# Minibinder variants against Streptococcus N-acetylneuraminate lyase

The target is N-acetylneuraminate lyase from Streptococcus.

Target sequence: MLKNPRVIGVKNSSMPVQDIQTFVSLGGEDHIVFNGPDEQFLGGRLMGARAGIGGTYGAMPELFLKLNQLIADKDLETARELQYAINAIIGKLTSAHGNMYGVIKEVLKINEGLTIGSVRSPLTPVTEEDRPVVEAAAALIRETKERFL

Starting binder sequence: SPYYRIFTPEGTYDLFLESEEEETFEKDGKTIRIVDSTFTIRDENGNPVGTLTLVNVIVTDLDTGESKEIEFVYLEDASKKILAELFIFIAN

A model of the two together, with the target as the first chain:
Amino acid sequence: MLKNPRVIGVKNSSMPVQDIQTFVSLGGEDHIVFNGPDEQFLGGRLMGARAGIGGTYGAMPELFLKLNQLIADKDLETARELQYAINAIIGKLTSAHGNMYGVIKEVLKINEGLTIGSVRSPLTPVTEEDRPVVEAAAALIRETKERFL
Amino acid sequence: SPYYRIFTPEGTYDLFLESEEEETFEKDGKTIRIVDSTFTIRDENGNPVGTLTLVNVIVTDLDTGESKEIEFVYLEDASKKILAELFIFIAN
């Protein structure tokens, strides 16, 4: 697949961050390795990923853009702190009974005023039982933006 | 509504699903499933700026049931440099 000239990159979805280094070595400078696990974006970038594909960026794109900027600026101490804060947010987003993407849509409704439909079947919908988690995640995102932006 | 969004320091792009094709076959004791999802890329003004394809290769061991997934990204009719500096998120 990487030898196909139309292929521009590959996403590493595995948790071993070393796999990113392996893909970087195979693809060279003409291919992009995308970090998959949002929880280790810093680690992936340090091992050679130049971008990411992830499910939580939509809830807090400014935080991931800031994290990427801090890495590029070599402010790794602040980058680590921001990654830890992001991981706390991800923990909230995944702790609901409803599917995380539905939780993200509700969070965006609270924080950005966006109206987005429910998740597609067969994904588990967000319910009123999830409201405390949704509101906690939304607040934590706002607080984290205040800390780092 | 866009299917995915690409976030960059310079702006946001939307991905709209145009087609999805799937192929499954068996080789060497494994099931190989290939899913091609093709998207139109639109800029913030709604103008089409290219096409992106995500190719997911899922390999399942028939004896153990264990699976591994690799996702390839390729681009037509748009600059590779645009995607080299972008984040992509999955929206549902």
């Amino acid at each position: 697949m990487l030898k196909n000239p139309r292929v521009i990159g590959v996403k590493n979805s595995s948790m071993p961050v070393q796999d990113i280094q392996t893909f970087v070595s195979l693809g060279g400078e003409d291919h992009i390795v995308f970090n998959g696990p949002d929880e280790q974006f810093l680690g992936g970038r340090l091992m050679g990923a130049r971008a990411g594909i992830g499910g939580t960026y939509g809830a807090m794109p400014e935080l991931f853009l800031k994290l990427n900027q801090l890495i590029a600026d070599k402010d790794l101490e602040t980058a680590r702190e921001l990654q830890y804060a992001i991981n706390a947010i991800i923990g909230k987003l995944t702790s609901a009974h409803g599917n995380m993407y539905g939780v993200i849509k509700e969070v965006l409704k609270i924080n950005e005023g966006l109206t987005i439909g429910s998740v597609r079947s067969p994904l588990t919908p967000v319910t009123e039982e999830d409201r405390p988690v949704v509101e906690a995640a939304a607040a934590l995102i706002r607080e984290t933006k205040e800390r780092f932006l | 509504s866009p299917y995915y969004r690409i976030f960059t320091p310079e702006g946001t792009y939307d991905l709209f699903l145009e087609s999805e094709e799937e192929e499954t076959f068996e080789k060497d004791g494994k099931t190989i499933r290939i899913v091609d999802s093709t998207f139109t890329i639109r800029d913030e003004n709604g103008n089409p700026v290219g096409t992106l394809t995500l190719v997911n290769v899922i390999v399942t061991d028939l004896d153990t049931g264990e699976s591994k997934e690799i996702e390839f990204v390729y681009l037509e009719d748009a600059s590779k440099k645009i995607l080299a500096e972008l984040f992509i998120f999955i929206a549902n």

All structures and binding changes here are computed predictions, not laboratory measurements.

## Trial 1: F87D

F87D is predicted to be a non-event for binding. In binder strand 6, F87 rests against target F41, Y57, F64, L65 and N68, whereas aspartate only grazes target R50, A51 and N68. The binder shifts and its I70 meets target F23, which may offset the lost aromatic packing. The starting design remains the parent sequence.

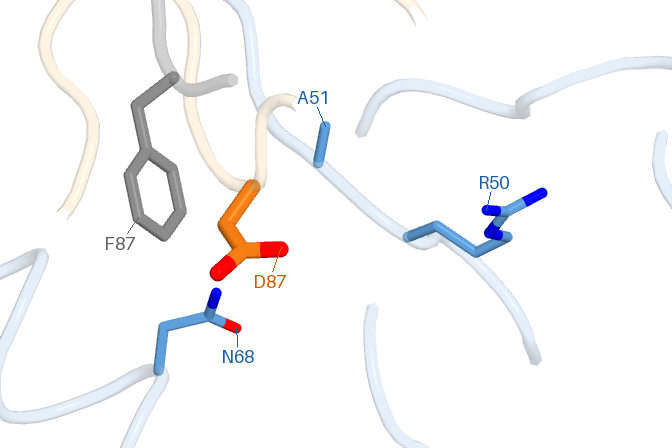
F87D near target R50, A51 and N68, with the old binder laid onto the new pose, the old side chain gray, the new one orange and target residues blue. In every panel, a dashed line is a polar contact in that particular model; only those that persist from model to model count as bonds in the text.

## Trial 2: E71D+V73K

The interaction between the target and the E71D+V73K variant is predicted to suffer. Both positions lie in binder strand 5, where E71 makes backbone hydrogen bonds with target K11, and V73 with target I8 and G9. The variant has no reliable pose and is dropped. Putting a charge where valine touches the hydrophobic target I8 and F34 is a plausible cause, though neither substitution is tested alone.

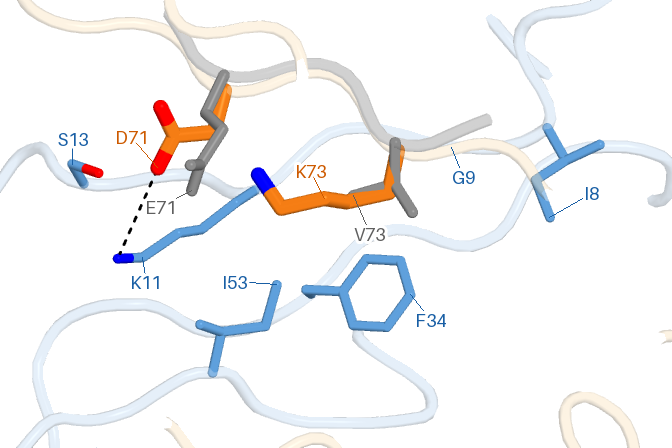
E71D+V73K with target I8, G9, K11 and F34.

## Trial 3: L86Y+N92D

With L86Y+N92D, the modelled binder ends up binding about as well as before. Binder loop position 86 only skims the surface around target A51 with either side chain. At the binder's C-terminus, D92 loses the hydrogen bonds of N92 to target K105 and R120, suggesting that these contribute little. The parent sequence stays.

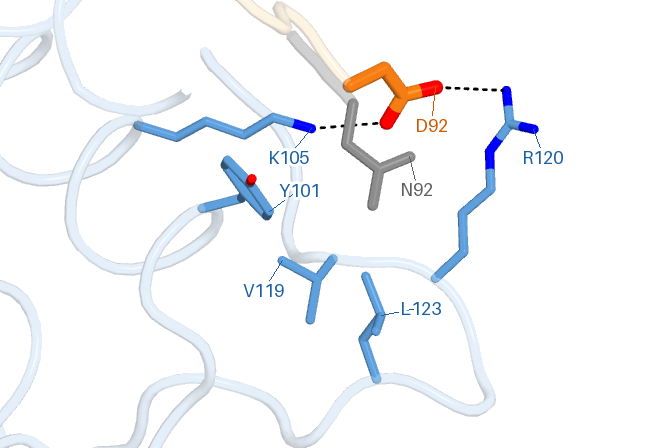
N92D with target Y101, K105 and R120.

## Trial 4: E71T

Modelling E71T suggests better binding to the target. Threonine gives up the salt bridge to target K11 but keeps the backbone pairing and packing there. Binder I70 gains contact with target F23, while binder F89 and I90 lose target Y57 and Y101, respectively. Beta-branched threonine favors strands, so it may steady the pairing. E71T enters the parent sequence.

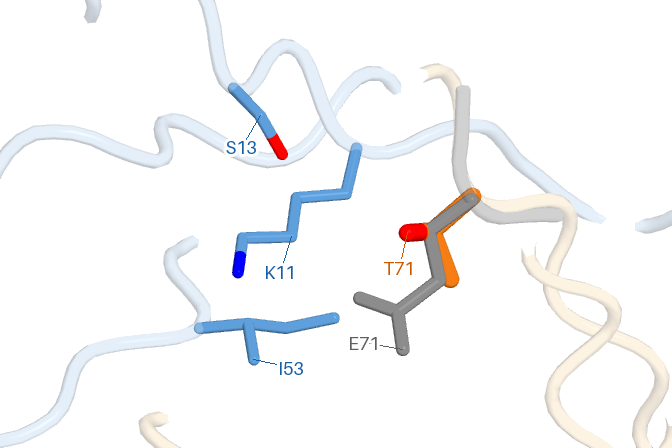
E71T with target K11, S13 and I53.

## Trial 5: F87D

Should the binder carry F87D alongside T71, its predicted affinity for the target will hold steady. In this parent sequence, binder F87 leans only on target N68, so there may be little packing to lose. Aspartate brushes the same residue in a shifted pose and is not kept.

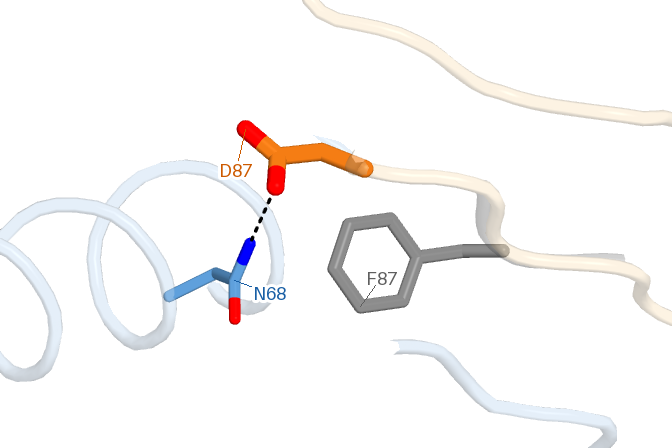
F87D beside target N68, with the old binder laid onto the new pose.

## Trial 6: T8W+I90S

One would expect the T8W+I90S variant to bind the target more weakly than the parent sequence does. In binder strand 1, tryptophan touches target L65 as lightly as threonine does, while in strand 6, serine loses a faint contact with target G54. The pose moves, and binder F7 trades target G58 for L65. These small contact changes do not clearly explain the loss, and the pair is dropped.

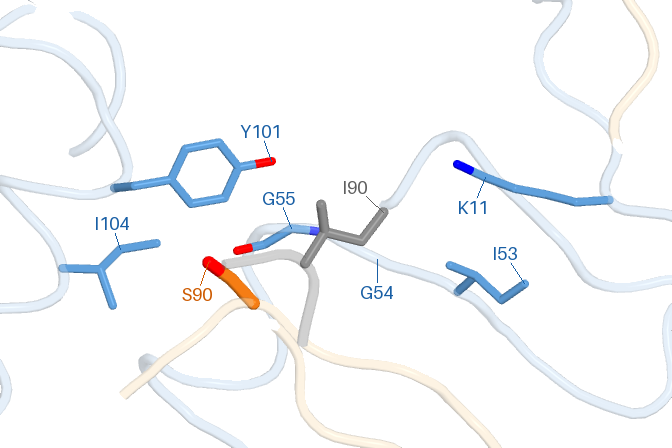
I90S with target I53, G54 and Y101.

## Trial 7: F89H+N92V

F89H+N92V is, by prediction, neutral for binding. In binder strand 6, F89 only skirts target G54 and G55, whereas histidine lies against target G58 and hydrogen-bonds to its backbone. Binder position 92 exchanges a hydrogen bond to target K105 for nonpolar contact with target Y101. The changes may cancel or simply matter little, and the parent sequence stands.

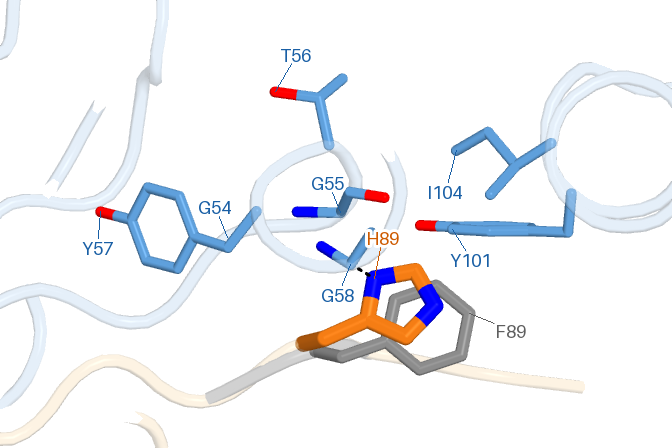
F89H with target G54, G55, G58 and Y101.

## Trial 8: V73Q

The computed interaction between the target and the V73Q variant suffers badly. Binder V73 pairs with the backbone of target I8 and G9 and nestles against them and target F34. With glutamine, the binder cannot be placed with confidence. This single substitution suggests that the site needs a compact, nonpolar side chain, consistent with the earlier lysine variant. V73 stays.

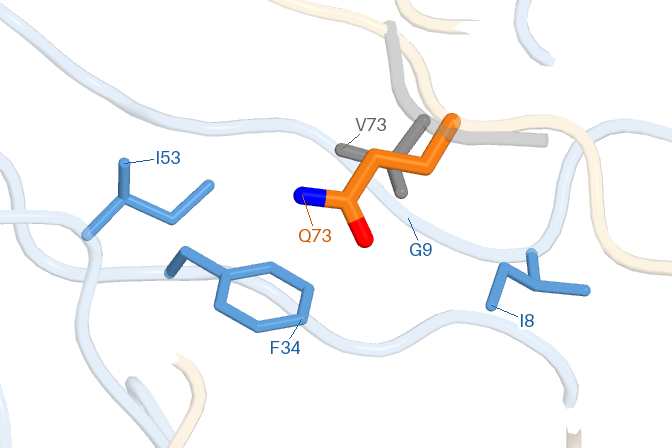
V73Q with target I8, G9, F34 and I53.

## Trial 9: Y74D

As for Y74D, the binder is predicted to end up binding far worse. In binder strand 5, Y74 covers target R6 and V7; aspartate instead touches and hydrogen-bonds to target N4. The salt bridge from binder E76 to target R6 disappears, as does the packing of binder V73 against target I8. A short, charged side chain probably cannot replace the ring's broad surface. Y74 is retained.

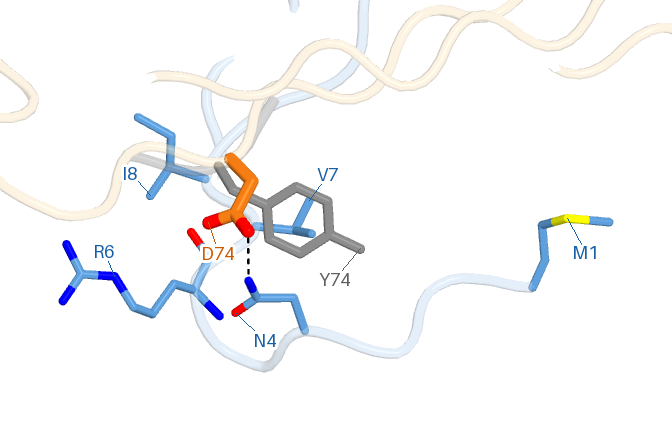
Y74D with target N4, R6, V7 and I8.

## Trial 10: V73I+I90K

Modelling V73I+I90K suggests much poorer binding to the target. No dependable pose emerges, so the new contacts are unknown. Isoleucine might crowd the space that binder V73 fills beside target I8, G9 and F34, or lysine might bring an unwelcome charge near target G54, which binder I90 just reaches. The effects cannot be separated, and neither substitution is kept.

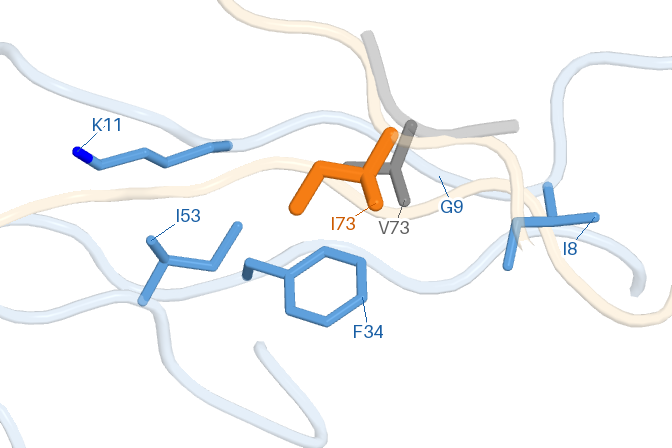
V73I with target I8, G9 and F34, the variant laid onto the earlier design's pose.

## Trial 11: F7Y+L86S

Should the binder carry F7Y+L86S, its affinity for the target is expected to rise. In binder strand 1, tyrosine keeps the ring's contacts with target G58 and P61 and adds target Y57. In the binder loop, L86 hardly engages the target, but S86 forms a backbone hydrogen bond with target G52, perhaps because a smaller side chain lets the main chain approach. Either substitution could be responsible, and both join the parent sequence.

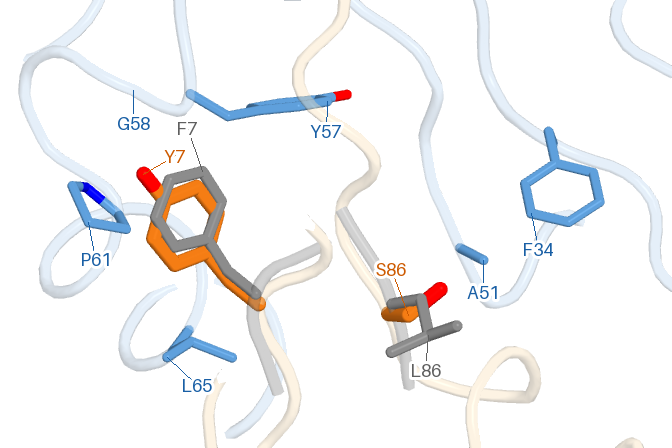
F7Y+L86S with target A51, Y57, G58 and P61.

## Trial 12: I70T+F87E

One would expect the I70T+F87E variant, compared with the parent sequence, to bind the target far more weakly. Binder F87 here sits among target F41, Y57, F64, L65 and N68; glutamate keeps only N68, to which it hydrogen-bonds. In binder strand 5, T70 retains target F23 but loses V10, and the pose shifts.

Lost hydrophobic packing is a likely cause. However, earlier sequences tolerate F87D, so the charge at 87 cannot be assigned the blame alone. The pair is dropped.

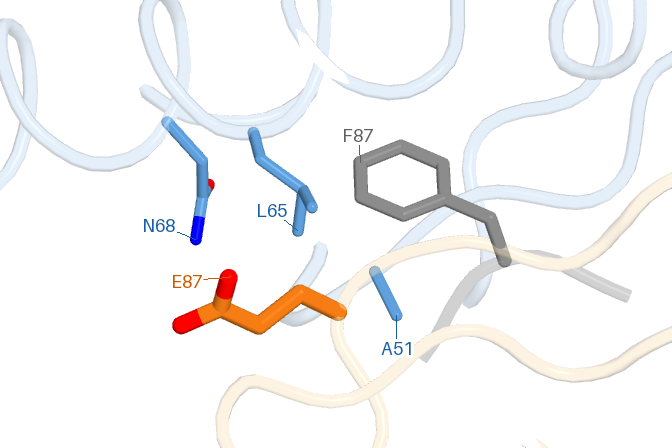
F87E with target A51, L65 and N68, the old binder laid onto the new pose.

## Trial 13: Y4G+S86P

Y4G+S86P is a predicted loss for binding. Proline, which lacks an amide hydrogen and restricts the backbone, loses the hydrogen bond between binder S86 and target G52. Binder Y4 makes only glancing contact with target R120, but glycine removes that and may also loosen strand 1. Either could matter, and the parent sequence is unchanged.

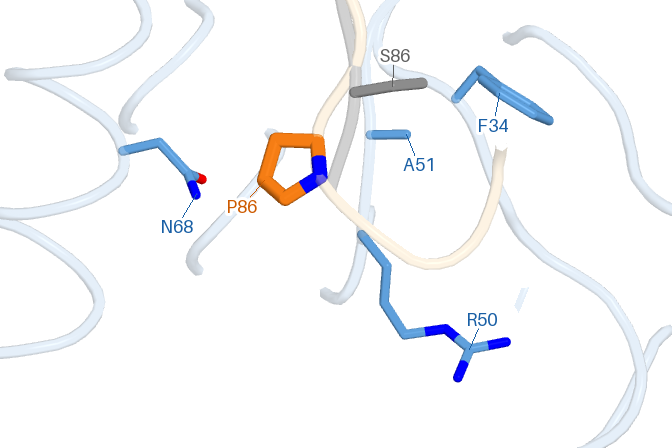
S86P with target F34, R50, A51 and N68.

## Trial 14: A84D+A91P

The modelled interaction between the target and the A84D+A91P variant benefits. Binder loop residue A84 scarcely reaches target R50, whereas aspartate lies against it and forms a salt bridge, and neighboring binder E85 gains backbone pairing with R50. Binder P91 keeps alanine's contact with target Y101 and may stiffen the tail, while binder F89 adds target T56 and I104. The salt bridge is an appealing explanation but is not isolated. Both substitutions are carried forward.

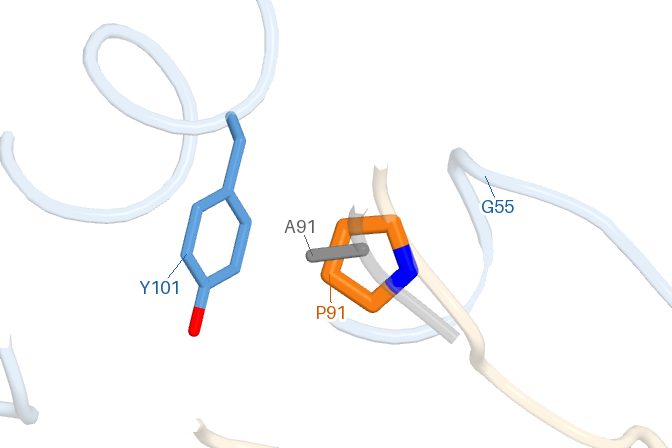
A91P with target G55 and Y101.

## Trial 15: Y74L

With Y74L, the binder is predicted to bind about as well as before. Leucine covers target R6 and V7 as tyrosine does. Set beside Y74D, this suggests that binder position 74 needs nonpolar bulk rather than a ring specifically. The parent sequence keeps Y74.

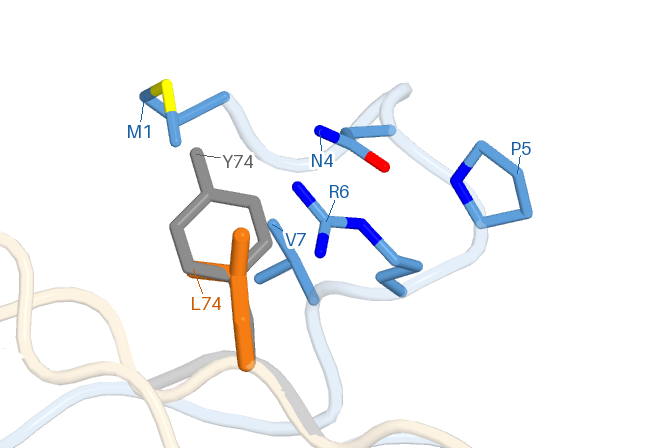
Y74L with target N4, R6 and V7.

## Trial 16: Y3P+Y74F

Modelling Y3P+Y74F suggests unchanged binding to the target. Binder F74 preserves the contacts with target R6 and V7, so the hydroxyl seems dispensable. In the binder's N-terminal loop, Y3 makes a backbone hydrogen bond to target Y101 and touches target I116; proline instead rests on target Y101, G117 and V119, and binder S1 pairs with G117. The exchange appears even and is not adopted.

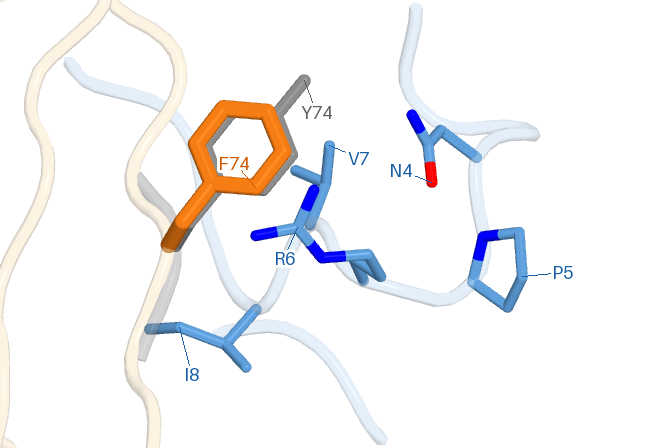
Y74F with target R6, V7 and I8.

## The F7Y+E71T+A84D+L86S+A91P design

The best design overall comes from trial 14. It has a confidently modelled interface and is predicted to bind far better than the start.

Final binder sequence: SPYYRIYTPEGTYDLFLESEEEETFEKDGKTIRIVDSTFTIRDENGNPVGTLTLVNVIVTDLDTGESKEITFVYLEDASKKILDESFIFIPN

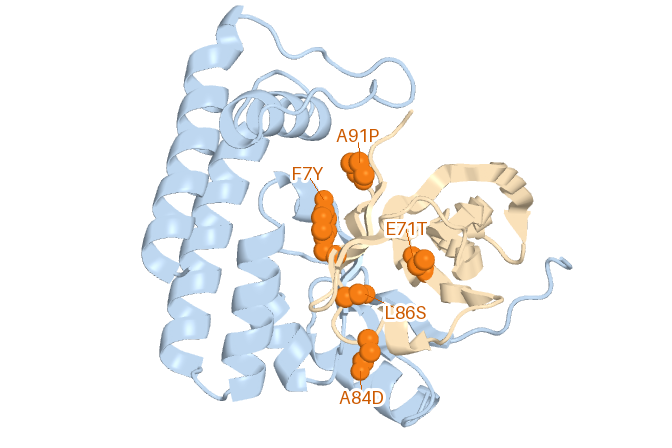
The final complex, with the target pale blue, the binder pale orange and the side chains of F7Y+E71T+A84D+L86S+A91P as orange spheres.

## What this target wants from a binder

The predictions favor an interface built on backbone pairing. Binder T71 and V73 pair with target K11, I8 and G9, while binder E85, S86, I88 and I90 pair along target R50, G52 and G54. In strand 5 they favor threonine over glutamate at 71, valine at 73, and a large, mostly nonpolar side chain at 74, where tyrosine, leucine and phenylalanine all serve.

Around this core, the best model has aromatic binder residues at 7, 87 and 89 surrounding target Y57, although the need for F87 and F89 is not established. It also has a small serine at 86, an aspartate at 84 facing target R50, and a proline at 91 against target Y101. These three, like Y7, are supported only by paired substitutions.

The predictions argue most clearly against glutamine at binder position 73 and aspartate at 74, and probably against similar polar side chains there. Less certain, because the evidence comes from pairs, are cautions against enlarging 73, making 90 polar, making 70 and 87 polar together, and combining glycine at 4 with proline at 86.